# Fitting an antibody to a charged and aromatic surface

How can one binder satisfy both exposed charges and greasy side chains? This site on a plasmid stabilization protein mixes acidic and basic residues with aromatic rings carried on helices. An antibody Fv has to cover the nonpolar surface while leaving each charge with a partner or with access to water.

Target sequence: MEKDRFNEKFVCLSQENLKAEILSIEKHIPLFKNDIKKIKDKNILLRILWVMFEIEDDYTKGAMKKSDLRGIRTYKFYIDTIYYRLAYYAVEDKKDISIVFLSIEKREDIYDKLKIYFSKKKTLLKEIKKYGL

Starting Fv: VH: EVQLVESGGGLVQPGGSLRLSCAASGFRRRIREIHWVRQAPGKGLEWVASIFTIISDTSYADSVKGRFTISADTSKNTAYLQMNSLRAEDTAVYYCARLRRTFSEYSDTPTSEYFDYWGQGTLVTVSS VL: DIQMTQSPSSLSASVGDRVTITCRASQSISSRLAWYQQKPGKAPKLLIYSASTLYSGVPSRFSGSRSGTDFTLTISSLQPEDFATYYCQQSYSDLFTFGQGTKVEIK

Structure prediction before any mutation:
Amino acid sequence: MEKDRFNEKFVCLSQENLKAEILSIEKHIPLFKNDIKKIKDKNILLRILWVMFEIEDDYTKGAMKKSDLRGIRTYKFYIDTIYYRLAYYAVEDKKDISIVFLSIEKREDIYDKLKIYFSKKKTLLKEIKKYGL
Amino acid sequence: EVQLVESGGGLVQPGGSLRLSCAASGFRRRIREIHWVRQAPGKGLEWVASIFTIISDTSYADSVKGRFTISADTSKNTAYLQMNSLRAEDTAVYYCARLRRTFSEYSDTPTSEYFDYWGQGTLVTVSS
Amino acid sequence: DIQMTQSPSSLSASVGDRVTITCRASQSISSRLAWYQQKPGKAPKLLIYSASTLYSGVPSRFSGSRSGTDFTLTISSLQPEDFATYYCQQSYSDLFTFGQGTKVEIK
Repeated sequence: MEKDRFNEKFVCLSQENLKAEILSIEKHIPLFKNDIKKIKDKNILLRILWVMFEIEDDYTKGAMKKSDLRGIRTYKFYIDTIYYRLAYYAVEDKKDISIVFLSIEKREDIYDKLKIYFSKKKTLLKEIKKYGL
Repeated sequence: EVQLVESGGGLVQPGGSLRLSCAASGFRRRIREIHWVRQAPGKGLEWVASIFTIISDTSYADSVKGRFTISADTSKNTAYLQMNSLRAEDTAVYYCARLRRTFSEYSDTPTSEYFDYWGQGTLVTVSS
Repeated sequence: DIQMTQSPSSLSASVGDRVTITCRASQSISSRLAWYQQKPGKAPKLLIYSASTLYSGVPSRFSGSRSGTDFTLTISSLQPEDFATYYCQQSYSDLFTFGQGTKVEIK
């Protein structure tokens, strides 16, 4: 089996450079920034970066939540058999798409995590929904 | 809308130089990977060069290596192809194209790479 | 270098015909192959990626398949607007290569 040439291109990037790229892609809330800061594995950071690129190209790839977190989408993916969910809010206003990245989590309870977070930050949730932040 | 627009083509003598530009607009983020693909009159497509802007990684076809240089200015969302020591066989329409990579849910590696957006092309004619 | 050999180099067919174009890779490329359509004076347009995945907005009469290193583009019922040249492209190597093209002419 040949080595993955794609990941080899990024050998020279540091964790810090990958995190900086991830945090520069789109708007995000502090929870997402903190989640990214905790990740030390460059392969996980690289995969997250490319998942975010895929979401930018097609925001409908993530499944939409129907309950009290309506409008939030999650994109599911694996890295080395570990299951991740990336949560984001997306709104389409005619020709424009606004995306706000919310959280990344490898546990099944990403929605509960977000419910708790927004229960204490209701103003931020309103701003995300109104402006796409 | 997403657009790629090439410019800088023209008539040049053998041994001369030209600089092509590929301006990108309507992308949500800065261009991440741009390729140049050329087509000689009446011939097929030939890949020329690529740049992956995050790490400034470049690749060149053997036919242009040492003579052409691809670069990017991410602040202007523009890629460039500097063409030196031009030869008659470099006569072609030059397209810039954005490369997109897809991943399966279960893979850390791309499952395909493809050019989803192409410019209209710019003609380069190398003749004495 | 990975060589992509397309066949036939040209073909003539009638509206409604089923058309099949083949591209063979000189080595295994997994499913890292795309198909493009190019009309005279225009840039190429993506039809198929990942060997068999239809690009958004492309008519369902186009399909792609893979068998080992052989890749096939099929047009199930040729339409007048399908008069064009078709190219395959491998992306397994950093040095991308295209097939030489197949010109489809309407009888």

All structures and binding outcomes here are computational predictions, and none comes from an assay. H: and L: mark the binder's heavy and light chains, numbered sequentially rather than by an antibody scheme. Residues without a prefix belong to the target. Each design is built on and compared with the running best, initially the starting Fv.

## The second and third heavy-chain loops

What follows from pairing a CDR-H2 mutation with one in CDR-H3, as in H:I54N/E105M? The pair is predicted to be strongly deleterious. Originally, H:I54 rests against E21 and F53, while H:E105 shares a backbone-to-backbone hydrogen bond with Y78. The variant cannot be placed reliably on the target, and this design alone cannot separate the two effects.

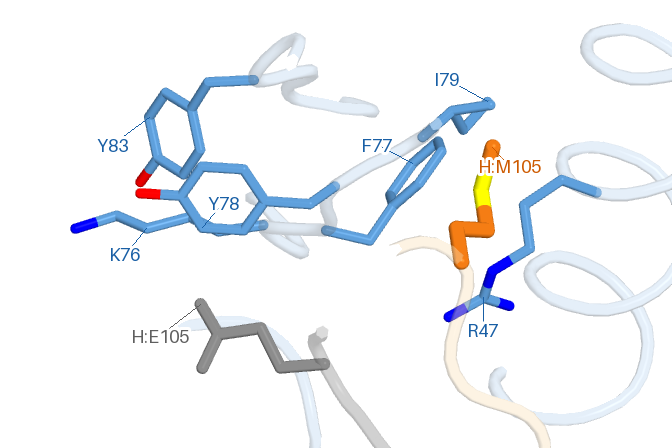
H:E105M is overlaid on the earlier pose near R47, K76, F77 and Y78, with the old side chain gray, the new one orange and target residues blue. The close-ups each come from a single predicted structure, whose polar contacts are dashed; some don't hold up in repeat predictions, and the text doesn't count them.

How does a larger, aromatic side chain fare in H:T109F? It is predicted to improve binding, and this design becomes the running best. Threonine touches D4, whereas phenylalanine lies against E2 and K3. Salt bridges appear from H:D108 to K3 and from L:R32 to E2, although the backbone hydrogen bonds from H:S104 to R47 and H:E105 to Y78 disappear. Broader contact with the target's N-terminus plausibly outweighs those losses.

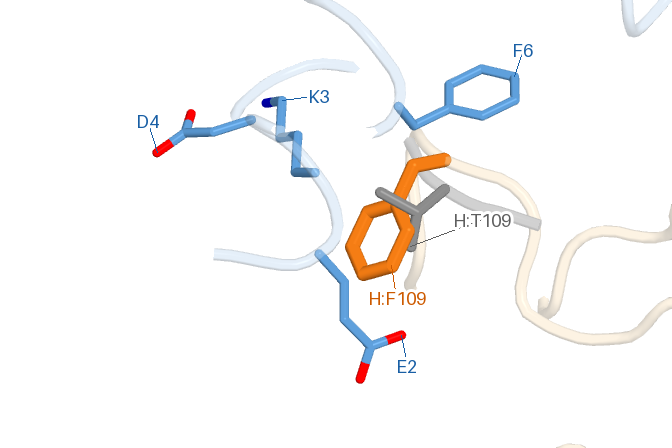
H:T109F is shown with E2, K3, D4 and F6.

What happens when H:S107A removes a hydroxyl from CDR-H3? The mutation is predicted to be neutral and is not kept. Serine and alanine both merely graze R47 and Y78, so the hydroxyl appears to contribute little here.

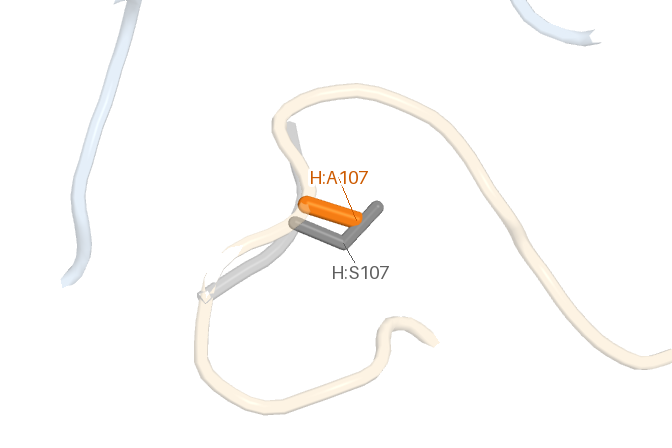
H:S107A is shown with no target residue near enough to draw.

What does H:I54N do by itself? It is predicted to impair binding severely. Isoleucine contacts E21 and F53, but with asparagine no dependable pose emerges. A polar amide is probably a poor substitute for hydrocarbon beside the F53 ring. This mutation could also account for the earlier double mutant's result, leaving the effect of H:E105M unknown.

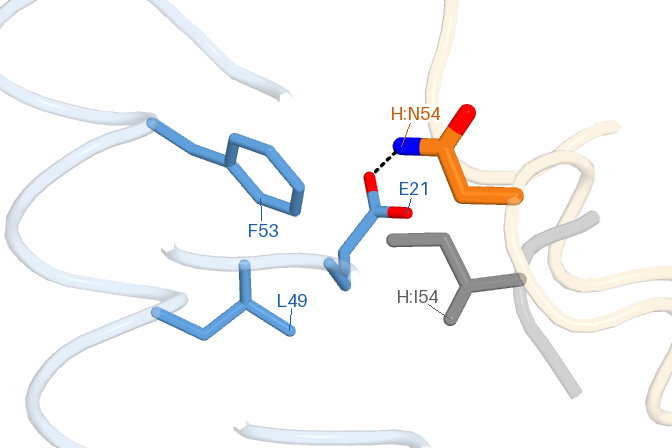
H:I54N is shown with E21, L49 and F53.

## Around the target's N-terminal segment

Suppose H:F52N/L:R32Y removes a ring from CDR-H2 and adds one to CDR-L1: what is the net effect? The combination is predicted to be beneficial, and both mutations join the running best. H:F52 sits against F10 and W50, while asparagine only brushes F10. L:Y32 packs against K3, replacing arginine's salt bridge to E2.

The pose also shifts. Salt bridges form from H:R29 to D57 and H:R32 to E21, and H:S104 regains its bond to R47. Meanwhile, the bridges from H:R32 to D57 and H:D57 to K9 break, and H:R101 leaves W50. Neither mutation can be credited alone.

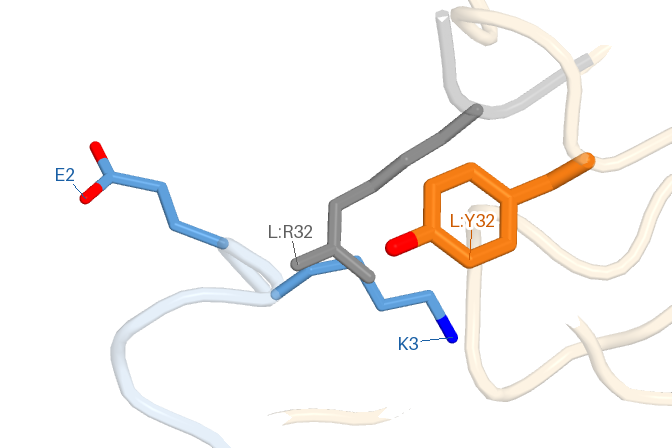
L:R32Y is shown with E2 and K3.

How does CDR-H3 respond to H:P110I? A large impairment of binding is predicted. Proline lies against F6, and the isoleucine variant has no trustworthy placement. Since both residues are nonpolar, proline's compact ring or its restraint on the backbone may be what matters.

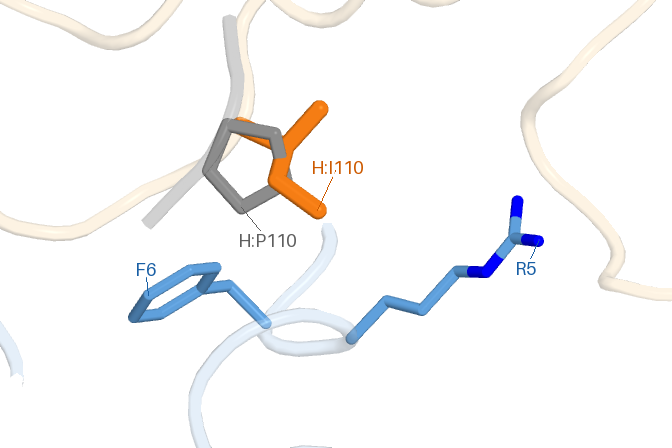
H:P110I is shown with R5 and F6.

What if L:Y32A trims the light-chain tyrosine to a methyl side chain? This is predicted to be highly deleterious. Tyrosine contacts K3, whereas the alanine variant's position on the target is uncertain. An aromatic face can support lysine's long aliphatic stem, and the earlier arginine reaches E2. Alanine is probably too short for either role.

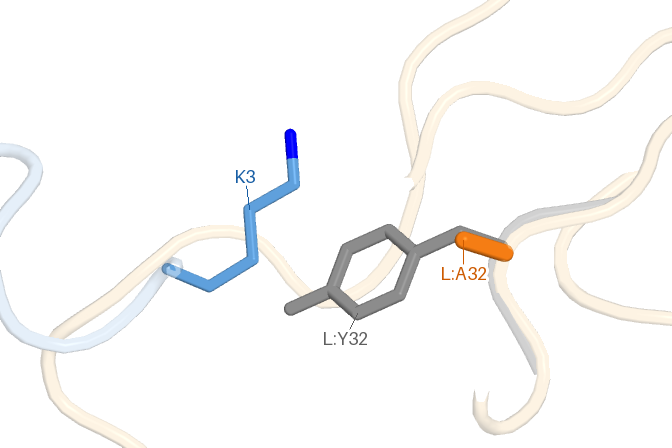
L:Y32A is overlaid on the earlier pose beside K3.

## The middle of CDR-H3

What comes of introducing a proline through H:D108P? Binding is predicted to be greatly impaired. In the running best, H:D108 hydrogen-bonds to N7 through both its side chain and its backbone. The variant gives no reliable complex to inspect, but proline lacks both a carboxylate and a backbone NH, and it may distort the loop.

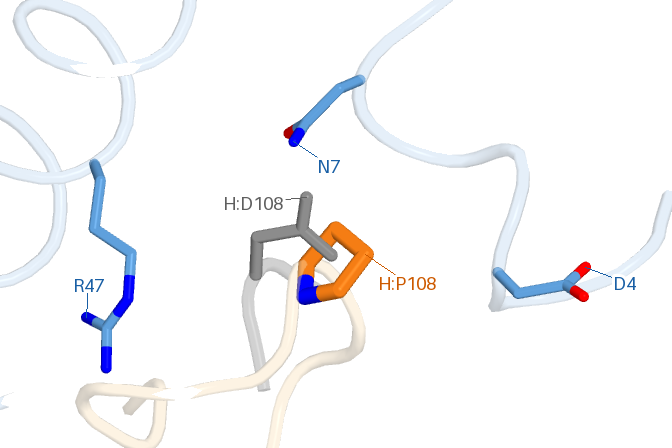
H:D108P is overlaid on the earlier pose near D4, N7 and R47.

And what does proline do a little earlier in the loop, in H:E105P? It too is predicted to be strongly deleterious. H:E105 leans on K76 and makes backbone hydrogen bonds to R47 and Y78, while the proline variant cannot be docked with confidence. Proline likely disturbs the backbone geometry that lets this loop run alongside the target's strand.

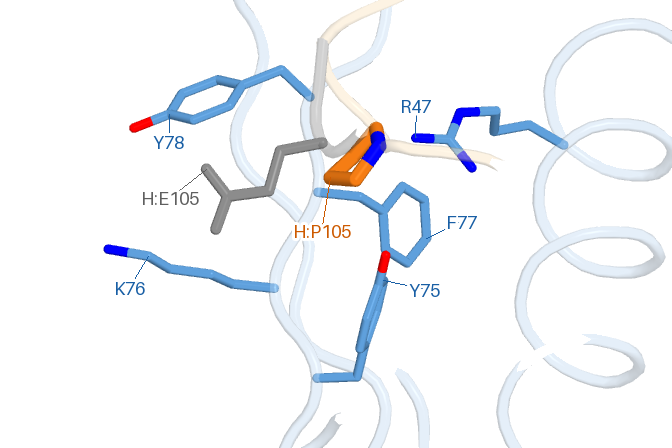
H:E105P is overlaid on the earlier pose near R47, Y75, K76, F77 and Y78.

How does exchanging an acid for a phenol play out in H:D108Y? The mutation is predicted to impair binding sharply, so the running best stands. Tyrosine gives up the bonds to N7, instead touching I79 and hydrogen-bonding to D80. H:D57 recovers its salt bridge to K9, but H:E105 loses its backbone bond to R47. In this setting, the new contacts apparently do not repay the lost ones.

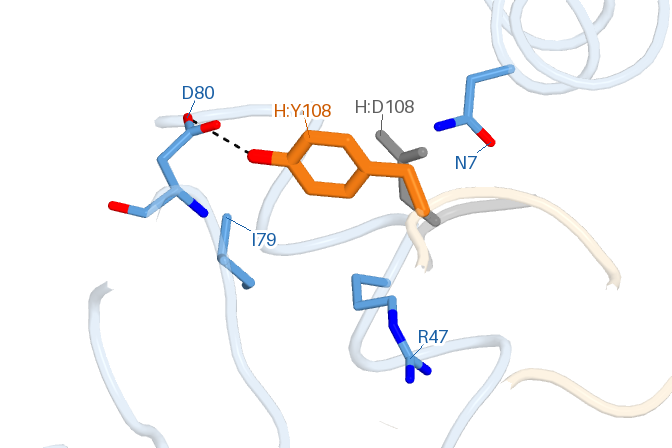
H:D108Y is shown with N7, R47, I79 and D80.

## CDR-H1 and the surface around F53

What does reversing a charge with H:R32D do? It is predicted to be strongly beneficial and enters the running best. Arginine forms a salt bridge with E21 and contacts F53, while aspartate keeps only the F53 contact. Its neighbors gain, however: H:R28 now packs against E56 and forms a salt bridge with it, and H:R29 settles against F53. Farther away, H:D108 loses its backbone bond to N7.

The contacts of aspartate itself do not explain the gain. One inference is that a smaller, negative residue relieves crowding and repulsion in this arginine-rich loop, letting the remaining arginines fit better.

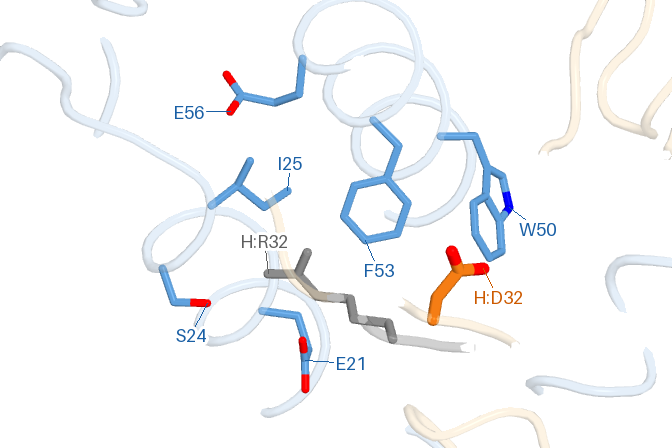
H:R32D is shown with E21, S24, I25, W50, F53 and E56.

## The third loops of both chains

What is the effect of adding bulk to CDR-L3 with L:S91Y? Predicted binding is essentially unchanged, and serine stays. Either residue hydrogen-bonds to K3 through its backbone, which may explain the indifference. Elsewhere, H:R30 gains contact with F53, and H:D108 trades its side-chain bond to N7 for a backbone one.

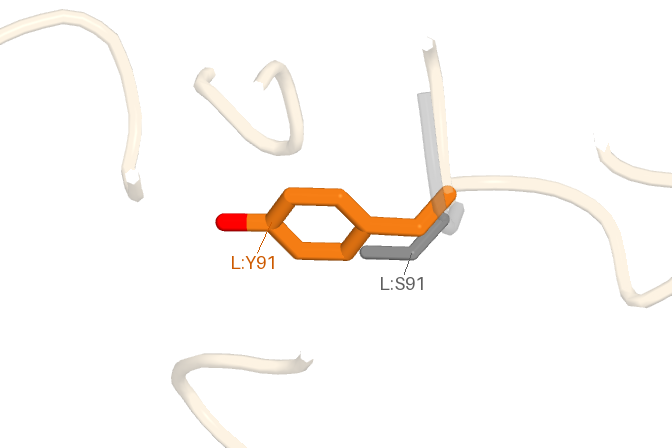
L:S91Y is shown with no target residue within drawing range.

What happens at the base of CDR-H3 with H:R98N? The design is predicted to be severely deleterious. Arginine forms a salt bridge with the target's D57, whereas asparagine makes no consistent target contact and the Fv adopts a different pose. The long, positive side chain may help set the binder's orientation.

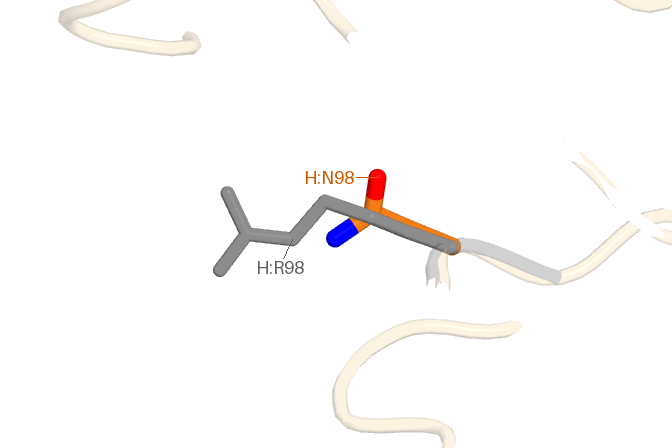
H:R98N is shown with the old binder overlaid on the new pose and no target residue near enough to draw.

How does H:D108Y behave now that the running best carries H:R32D? Here it is predicted to be neutral, and it is not adopted. Aspartate's hydrogen bond to N7 gives way to tyrosine packing against D4 and bonding to its backbone. The same mutation thus finds a different partner than before. It may also have less to disrupt, since the backbone bond to N7 is already absent.

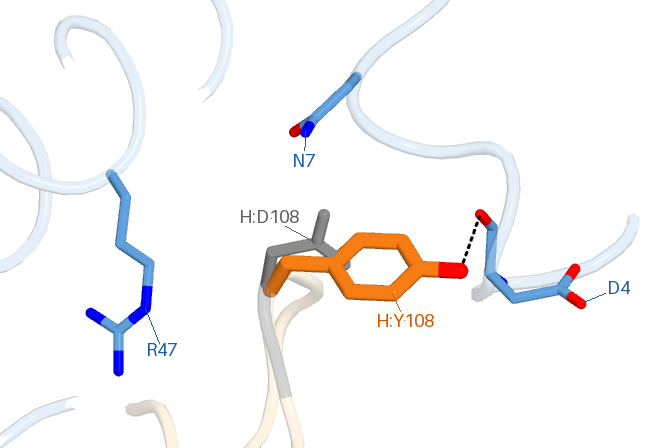
H:D108Y is shown with D4, N7 and R47.

## The interface as a whole

The overall best design carries H:R32D/F52N/T109F and L:R32Y. It is predicted to bind far better than the starting Fv, with a confidently modelled interface.

Its sequence: VH: EVQLVESGGGLVQPGGSLRLSCAASGFRRRIDEIHWVRQAPGKGLEWVASINTIISDTSYADSVKGRFTISADTSKNTAYLQMNSLRAEDTAVYYCARLRRTFSEYSDFPTSEYFDYWGQGTLVTVSS VL: DIQMTQSPSSLSASVGDRVTITCRASQSISSYLAWYQQKPGKAPKLLIYSASTLYSGVPSRFSGSRSGTDFTLTISSLQPEDFATYYCQQSYSDLFTFGQGTKVEIK

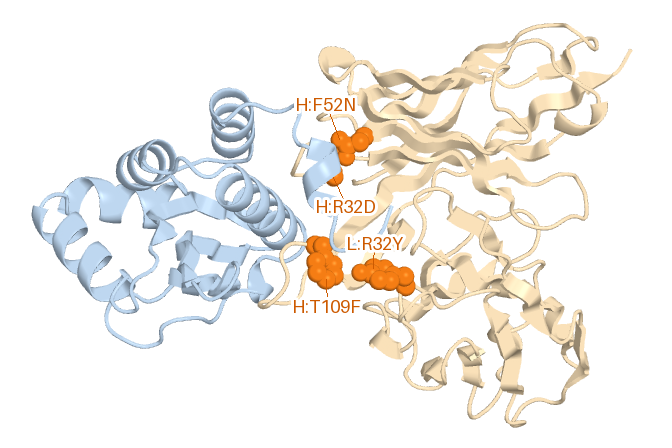
The final complex shows the target in pale blue, the binder in pale orange and the side chains that differ from the start as orange spheres.

The predictions favor arginines that reach the target's acids: H:R28 toward E26 and E56, H:R30 toward E21, and H:R29, H:R98 and H:R100 toward D57. Positive charge is not favored everywhere, since aspartate outperforms arginine at H:32. Nonpolar side chains cover the aromatic surface, with H:I54 against L13, W50 and F53, H:I55 against F10, H:F103 against F6 and W50, and H:P110 against F6. Near K3, the favored design places aromatic rings at H:109 and L:32.

The predictions argue against asparagine at H:54 or H:98, alanine at L:32, isoleucine at H:110, and proline at H:105 or H:108. Alanine at H:107 and tyrosine at L:91 are tolerated without gain. Tyrosine at H:108 is at best neutral, and its cost depends on the rest of the binder.